Scientist: The surface our nanobody covers is mostly helical, with one short loop at its edge, and it mixes greasy side chains with many acidic ones. It belongs to the regulatory protein TetR from Bacteroidota, possibly a single domain of it.
Target sequence: MTKSQKAILESAKALFWKYGLKKVTVEEICEQADVSKMTFYRRFVNKEHAAEEILEAILEDNLRRYSAIMDEKKPFPEKINEVLKLKHQESKNISKEFINEILTEDGSALSELVEKHTLKSYKVMIADFEKAKKEGWVRKDLKPEFIMDMLGVIRTKMQDEHFLKMFKSIDEAIMELSNFFFYGIFVKR
Starting nanobody, numbered straight along the chain: QVQLVESGGGLVQPGGSLRLSCAASGFTVDDYGMGWFRQDPGKEREFVAALKQGTDKTAYADSVKGRFTISRDNAKNTLYLQMNNPKPEDTAVYYCARLPLFSPNLRTAKAHYWGQGTQVTVSS

Predicted complex (target, then binder):
């Protein structure tokens, strides 16, 4: 990857995260990256193509880091604490505009990418929860169907303006929902 | 690419039966909510039936309850609509659709992936 290509991706990511995909122009990306539009179009068809590449890399990296935590030889509650720290770091600096764009199913290539990664991630997480049930950390009465339904409810809440107004920032809302879910699945004392 | 191909439409007598098929490619039908819709010329598409992802939970329009059955065959990656005791009012183009991931209300889910449609005509 050339210095110019790296500069374009870093510029695009920062602008998309802050303002959302729809409001950002190729001109703005190029100006911030100090490259020409010709340089941009040699690598990318359009800004949506750049967004797909950025988001795919981030989503794959997030799942890889989650799986590395789950592969550690420690008690499951300690692994969950590490996952929550990772999720907090991942949720910083993302705007409501961009969250809404990536969670809204509109038939676009970006939407399909997000849907496919969401399914992949949920299947991995359910397998980890089933293992944790066998090891005695997760309630044996926890139904996989309920997990899927609750993750869908959480996704809906992240698009609910009235819900989001309860919090100072998107990352606070994400962490409240995540803490409620993850600590609600442990074996009771 | 997501692709949905309907088949099995045609002419059927009132009180008879017909089975529509929707062959899917580019995704696994069990992973998504799936639905059947129908449309008369000049009108909006109308909900007929839907099946919740990964479950046997179904929803039906009141006009088809007890007569139509939605199902899927995961081995064939195919959605079905069994149409028993069809009425002339069931005459329409029938469309298969993939519903959005985690659609909490199957009846009102807004689909973005549609098949080309298959004509069902119930003789009067």
């Amino acid at each position: 990857m050339t210095k110019s290509q790296k500069a374009i991706l870093e510029s695009a990511k920062a602008l998309f995260w802050k303002y959302g995909l729809k409001k950002v122009t190729v001109e703005e990306i190029c100006e911030q990256a100090d490259v020409s539009k010709m340089t941009f179009y040699r690598r990318f068809v359009n800004k949506e193509h750049a967004a797909e590449e950025i988001l795919e890399a981030i989503l794959e990296d997030n799942l890889r880091r989650y799986s590395a935590i789950m592969d550690e030889k420690k008690p499951f509650p300690e692994k969950i604490n590490e996952v929550l720290k990772l999720k907090h770091q991942e949720s910083k600096n993302i705007s409501k505009e961009f969250i809404n764009e990536i969670l809204t199913e509109d038939g676009s290539a970006l939407s399909e990418l997000v849907e496919k990664h969401t399914l992949k991630s949920y299947k991995v997480m359910i397998a980890d929860f089933e293992k944790a049930k066998k090891e005695g950390w997760v309630r044996k009465d926890l139904k996989p169907e309920f997990i899927m339904d609750m993750l869908g409810v959480i996704r809906t809440k992240m698009q609910d303006e009235h819900f989001l107004k309860m919090f100072k920032s998107i990352d606070e809302a994400i962490m409240e929902l995540s803490n409620f879910f993850f600590y609600g699945i442990f074996v009771k004392r | 690419q997501v692709q949905l191909v309907e088949s099995g439409g045609g002419l059927v007598q009132p009180g008879g039966s017909l089975r529509l098929s929707c062959a899917a490619s580019g995704f696994t039908v069990d992973d998504y909510g799936m639905g059947w819709f129908r449309q008369d010329p000049g009108k909006e598409r109308e909900f007929v039936a839907a099946l919740k992802q990964g479950t046997d939970k179904t929803a039906y329009a009141d006009s088809v309850k007890g007569r139509f059955t939605i199902s899927r065959d995961n081995a064939k990656n195919t959605l079905y609509l069994q149409m028993n005791n069809p009425k002339p009012e069931d005459t329409a183009v029938y469309y298969c659709a993939r519903l959005p991931l985690f659609s909490p209300n199957l009846r009102t889910a807004k689909a973005h992936y549609w098949g080309q449609g298959t004509q069902v005509t119930v003789s009067s």
What touches what at the outset?

Colleague: Everything we say here about structure or binding comes from computational prediction, not from measurement. In the starting model, the nanobody's CDR3 does most of the work. Its Phe102 sits among the target's Thr118, Tyr122, Met148, Gly152 and Arg155, while its Arg98 forms salt bridges with the target's Glu112 and Glu115. His112, also in CDR3, lies against the target's loop at Glu105, Asp106 and Gly107. From CDR2, Lys52 pairs with the target's Asp149, and from CDR1, Asp31 pairs with its Lys123.

Scientist: The first round makes two substitutions together: Gly54 to Leu in CDR2 and Leu101 to Ile in CDR3. What happens?

Colleague: Computed binding goes up, so the pair becomes the running best. Gly54 had no steady contact, whereas Leu54 rests on the target's Tyr122 and Met148. Ile101 keeps Glu115 and Thr118 and adds Arg155, but gives up Leu119 and a backbone hydrogen bond to Glu105. A likely reason is the new greasy contact from Leu54, though the two changes were never separated.

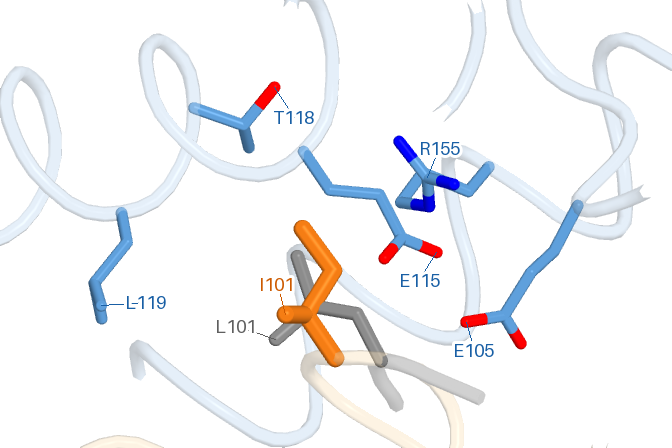
Leu101 to Ile, with the old side chain in gray, the new one in orange and the target's Glu105, Glu115, Thr118, Leu119 and Arg155 in blue. In every panel, a dashed line is a polar contact in that particular model; the text counts only contacts that most of the models share.

Scientist: Next, His112 to Arg, near the end of CDR3.

Colleague: Up again in computed binding, and Arg112 is carried forward. His112 touched the target's Glu105, Asp106 and Gly107, and its side chain hydrogen-bonded to the backbone of Asp106. Arg112 touches only Glu105 and hydrogen-bonds to that residue's backbone. With fewer contacts, the gain probably owes more to charge: arginine is positive, and this edge of the target is acidic.

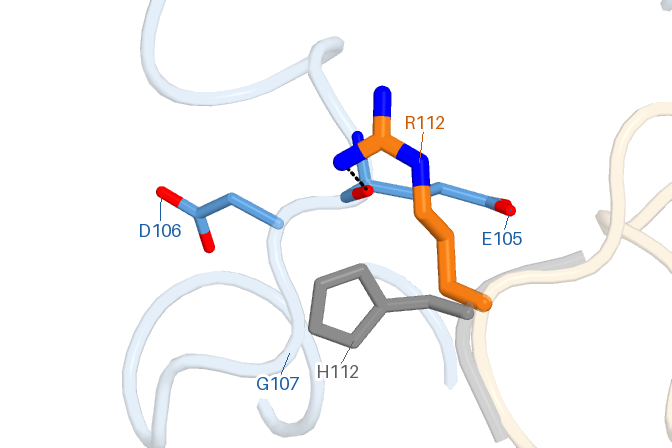
His112 to Arg, shown with the target's Glu105, Asp106 and Gly107.

Scientist: Then Gln53 to Met, in CDR2.

Colleague: Computed binding goes down sharply, so Gln53 stays. Both side chains lie against the target's Met148, and with Met53 in place the nanobody's Phe102 even picks up Gly152 and Arg155. The contacts don't account for the drop.

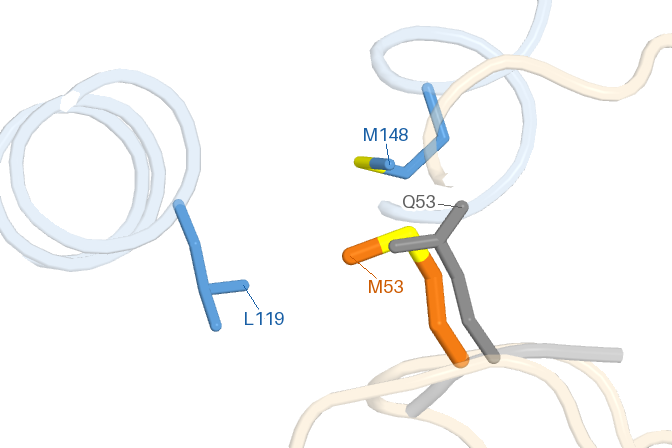
Gln53 to Met, shown with the target's Leu119 and Met148.

Scientist: Pro100 to Glu, in CDR3. There are already several acids on the target's side.

Colleague: Computed binding goes up, and Glu100 joins the running best. Pro100 only leaned on the target's Glu105. Glu100 does come close to Glu115, a like charge, but it also forms a salt bridge with Arg155, and that opposite-charge pairing is the probable benefit. Nearby, the nanobody's Lys110 gains a salt bridge with Asp106, and the backbone of Ile101 gains a hydrogen bond to Glu115.

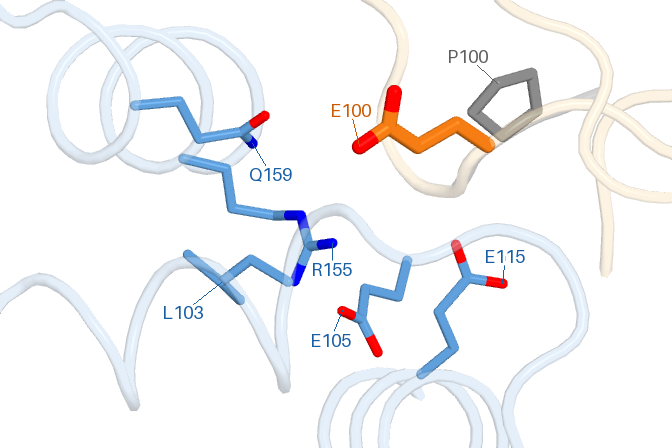
Pro100 to Glu, shown with the target's Leu103, Glu105, Glu115, Arg155 and Gln159.

Scientist: Back to position 112, now Arg112 to Leu.

Colleague: That sends computed binding down a long way, and Arg112 is kept. In the running best, Arg112 now makes a salt bridge with the target's Glu115 and hydrogen bonds to Ser111 and to the backbone of Leu103. Leu112 lies against Glu105, Asp106 and Gly107 instead, and the salt bridge between Glu100 and Arg155 disappears too. Leucine has no charge to offer these acids, which probably explains much of the loss.

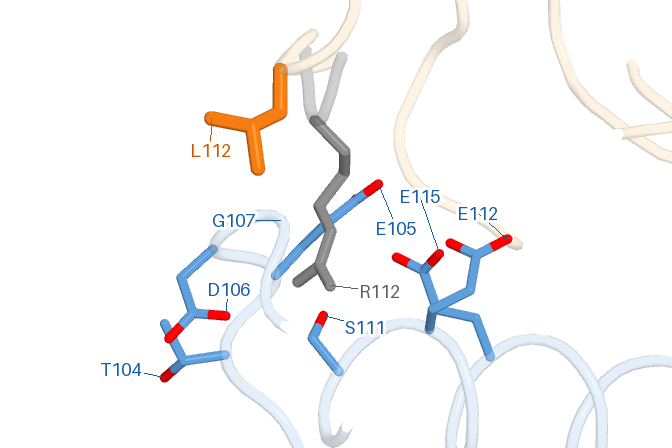
Arg112 to Leu, shown with the target's Thr104, Glu105, Asp106, Gly107, Ser111, Glu112 and Glu115.

Scientist: Lys52 to Ser, in CDR2?

Colleague: Computed binding drops heavily, and Lys52 remains. Lys52 touches the target's Glu145 and makes a salt bridge with Asp149. For Ser52 the model offers no placement worth trusting. Serine is short and uncharged, so it presumably cannot replace that salt bridge.

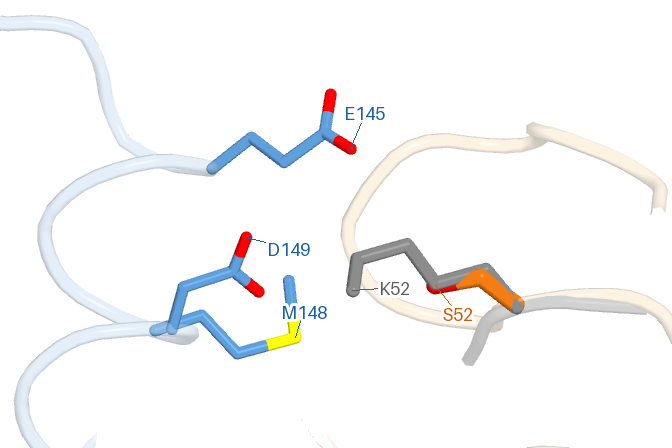
Lys52 to Ser, with the variant laid onto the earlier design's pose, beside the target's Glu145, Met148 and Asp149.

Scientist: The next round pairs Gln53 to Ala with Phe102 to Tyr.

Colleague: Computed binding falls steeply, and neither substitution is kept. Gln53 had rested on the target's Met148, and Phe102 on Thr118, Tyr122, Met148 and Leu151. Neither replacement gets a reliable position in the model, and this round can't say which one does the harm.

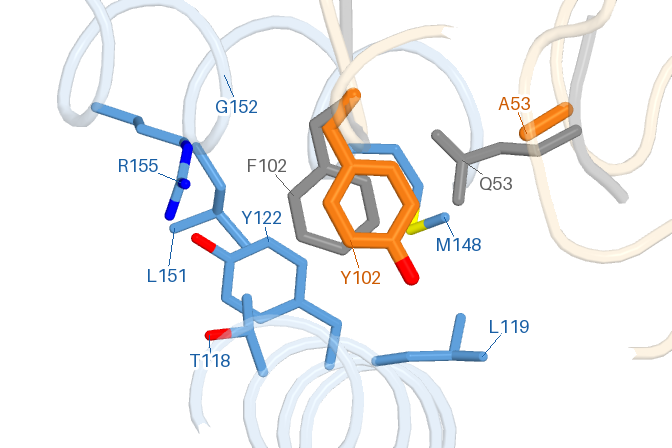
Gln53 to Ala and Phe102 to Tyr, shown with the target's Thr118, Leu119, Tyr122, Met148, Leu151, Gly152 and Arg155.

Scientist: So take Phe102 to Tyr by itself.

Colleague: Computed binding again goes down by a large margin, and Phe102 stays. This substitution is therefore damaging on its own, whatever Ala53 adds. Tyrosine keeps the aromatic ring but brings a polar hydroxyl, which is probably unwelcome among the target's Tyr122, Met148 and Leu151. The modelled position of Tyr102 is uncertain, so that is only a tentative reading.

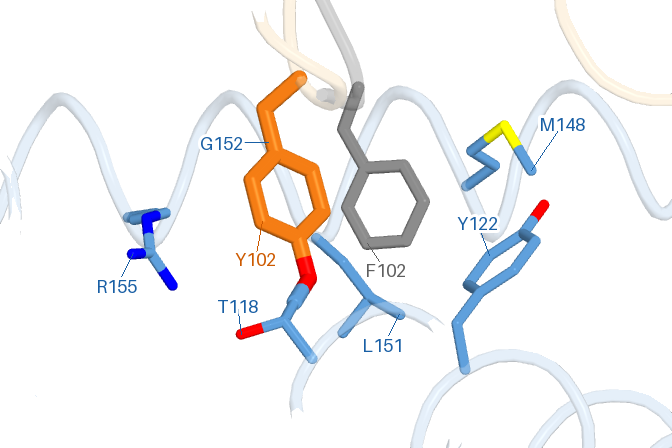
Phe102 to Tyr, shown with the target's Thr118, Tyr122, Met148, Leu151, Gly152 and Arg155.

Scientist: Four together now: Lys52 to Arg, Leu54 to Val and Thr55 to Ser in CDR2, with Phe102 to Leu in CDR3.

Colleague: Down, and far down, in computed binding; the running best is unchanged. Arg52 keeps the salt bridge with the target's Asp149 but not the contact with Glu145. Val54 loses Tyr122, and Ser55 finds no steady partner where Thr55 had grazed Met148. Leu102 holds Met148 and Leu151 but lets go of Thr118 and Tyr122. The nanobody's Lys57 also loses its salt bridge with Glu145. Contact is lost in several places, so the blame can't be assigned to any one substitution.

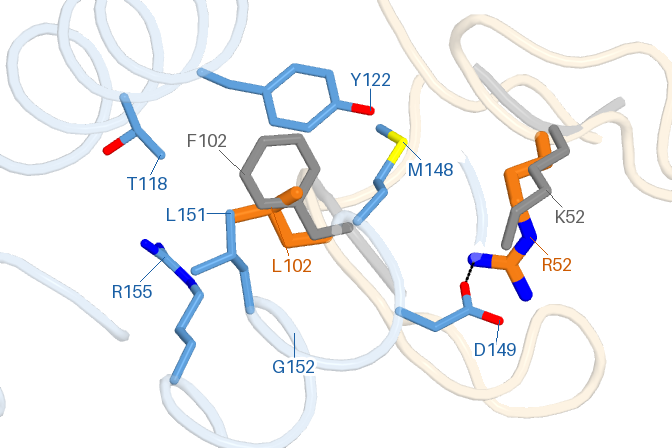
Lys52 to Arg and Phe102 to Leu, shown with the target's Thr118, Tyr122, Met148, Asp149, Leu151, Gly152 and Arg155.

Scientist: Thr55 to Leu, on its own?

Colleague: Computed binding hardly moves, and Thr55 is retained. Thr55 makes only a marginal contact with the target's Met148, whereas Leu55 lies against Glu145. Lys57 loses its own contact with Glu145 in exchange, so the gain and loss may roughly cancel.

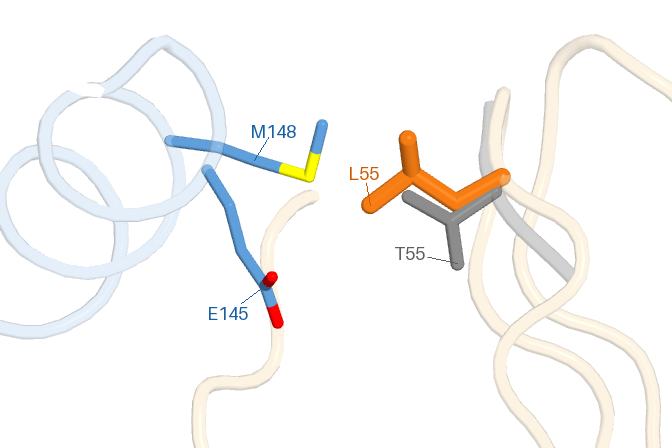
Thr55 to Leu, shown with the target's Glu145 and Met148.

Scientist: And Thr55 to Tyr, a much larger side chain?

Colleague: Computed binding is about level once more, so Thr55 still stands. Tyr55 hydrogen-bonds to the target's Tyr122 and touches Pro144, Glu145 and Met148, while Lys52 adds a salt bridge with Glu145. Those extra contacts bring no predicted gain, and the model doesn't show why.

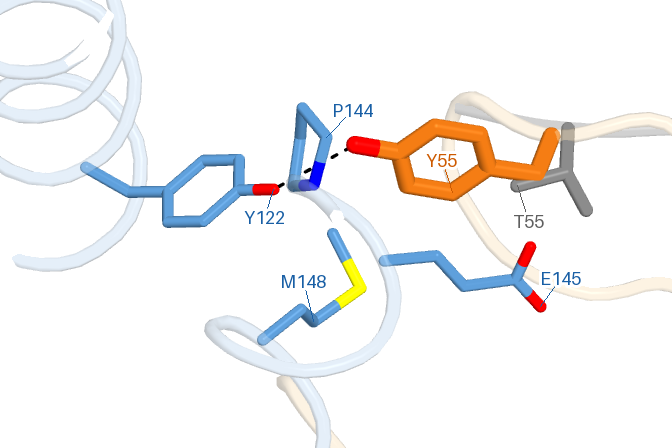
Thr55 to Tyr, shown with the target's Tyr122, Pro144, Glu145 and Met148.

Scientist: Phe102 to Ile puts a greasy but non-aromatic side chain in the middle of CDR3.

Colleague: Computed binding goes down sharply, leaving Phe102 in place. Ile102 still meets the target's Thr118, Met148 and Leu151, and adds Gly152, but loses Tyr122. The salt bridge between Glu100 and Arg155 goes as well. That loss may contribute, but the contacts around Ile102 itself don't explain so large a fall.

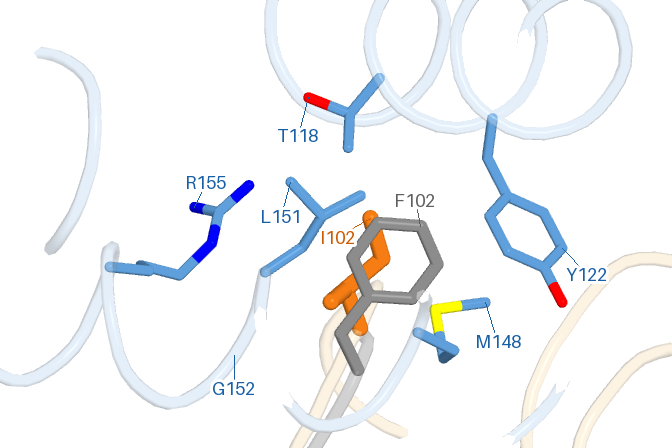
Phe102 to Ile, shown with the target's Thr118, Tyr122, Met148, Leu151, Gly152 and Arg155.

Scientist: Phe102 to Glu?

Colleague: A large fall in computed binding, and Phe102 is kept. The model can't settle where Glu102 goes. A charged side chain is a poor match for the greasy surface Phe102 covers, which is the likely reason.

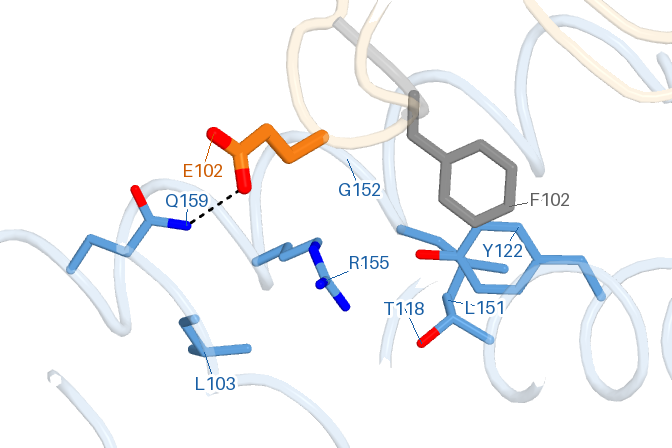
Phe102 to Glu, shown with the target's Leu103, Thr118, Tyr122, Leu151, Gly152, Arg155 and Gln159.

Scientist: Another set of four: Gln53 to Met in CDR2, with Phe102 to Leu, Pro104 to Ile and Asn105 to Asp in CDR3.

Colleague: Computed binding goes up, and all four enter the running best. Met53 rests on the target's Met148, as Gln53 did. Leu102 touches Thr118, Leu151 and Gly152, giving up Tyr122 and Met148, but Leu54 now reaches Met148. Ile104 keeps Pro104's contacts with Gly152 and Val153, and position 105 has no steady contact before or after. Met53 did badly alone on an earlier background, and Leu102 did badly in a different set, so the gain belongs to this combination.

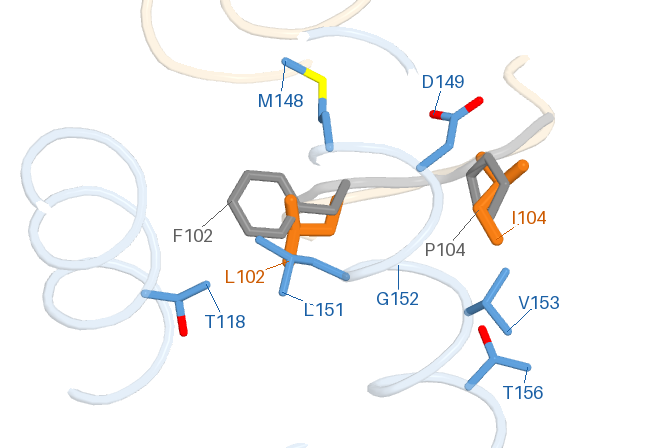
Phe102 to Leu and Pro104 to Ile, shown with the target's Thr118, Met148, Asp149, Leu151, Gly152, Val153 and Thr156.

Scientist: Glu100 to Trp, on that new background?

Colleague: Computed binding goes down by a wide margin, so Glu100 stays. Glu100 touches the target's Arg155 and forms a salt bridge with it. Trp100 turns up against Leu103, Thr104 and Glu105 instead. It is bulky but uncharged, so the likely cost is the lost pairing with Arg155.

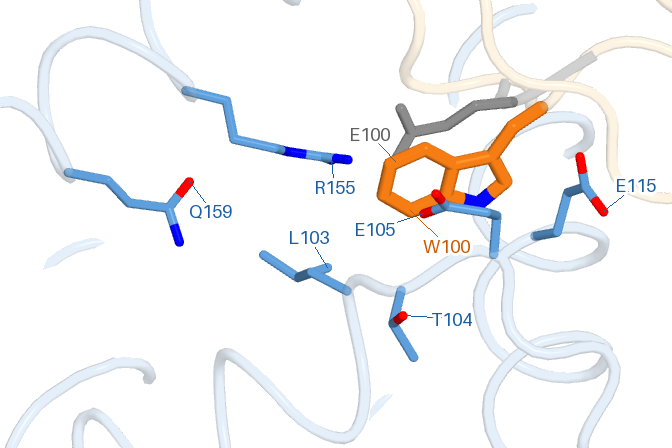
Glu100 to Trp, shown with the target's Leu103, Thr104, Glu105, Glu115, Arg155 and Gln159.

Scientist: Where does that leave the design?

Colleague: The overall best is the running best with Met53, Leu54, Glu100, Ile101, Leu102, Ile104, Asp105 and Arg112. Its computed binding is far above the starting nanobody's, and its interface is modelled with confidence.
Final nanobody: QVQLVESGGGLVQPGGSLRLSCAASGFTVDDYGMGWFRQDPGKEREFVAALKMLTDKTAYADSVKGRFTISRDNAKNTLYLQMNNPKPEDTAVYYCARLEILSIDLRTAKARYWGQGTQVTVSS

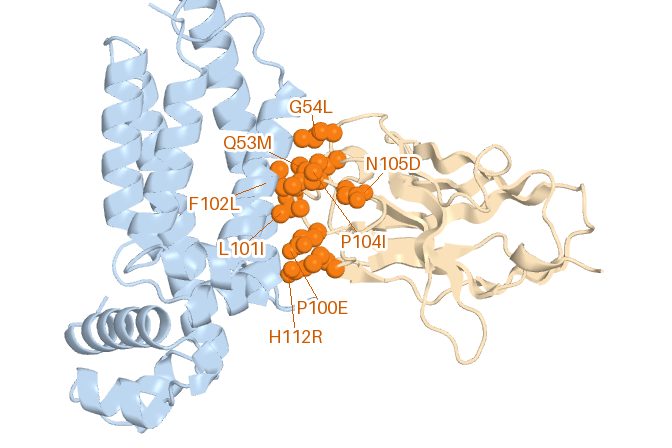
The whole final complex, with the target in pale blue, the nanobody in pale orange and the side chains that differ from the start as orange spheres.

Scientist: So what does this target want from a binder?

Colleague: The predictions favor matching its charges around a greasy center. At 112, a long positive side chain is preferred: Arg beats His, and Leu fails near the target's Glu105 and Glu115. At 100, a negative one suits Arg155: Glu beats both Pro and Trp. At 52, keep Lys facing Asp149; Ser fails, and Arg was tried only in a losing set.

In the center, position 102 wants a greasy side chain, but a particular one. Phe works, Leu works only alongside the right partners, and Ile, Tyr and Glu all fail. Leu at 54 and Ile at 101 arrived together in a gain, so their separate worth is open, as is that of Ile104 and Asp105. Met53 depends on its background. Position 55 is forgiving: Leu and Tyr leave computed binding level.

Avoid removing charge at 52, 100 or 112, and avoid putting polar or charged groups at 102. And don't judge a substitution by how many contacts it adds, because Tyr55 gains several with no predicted benefit.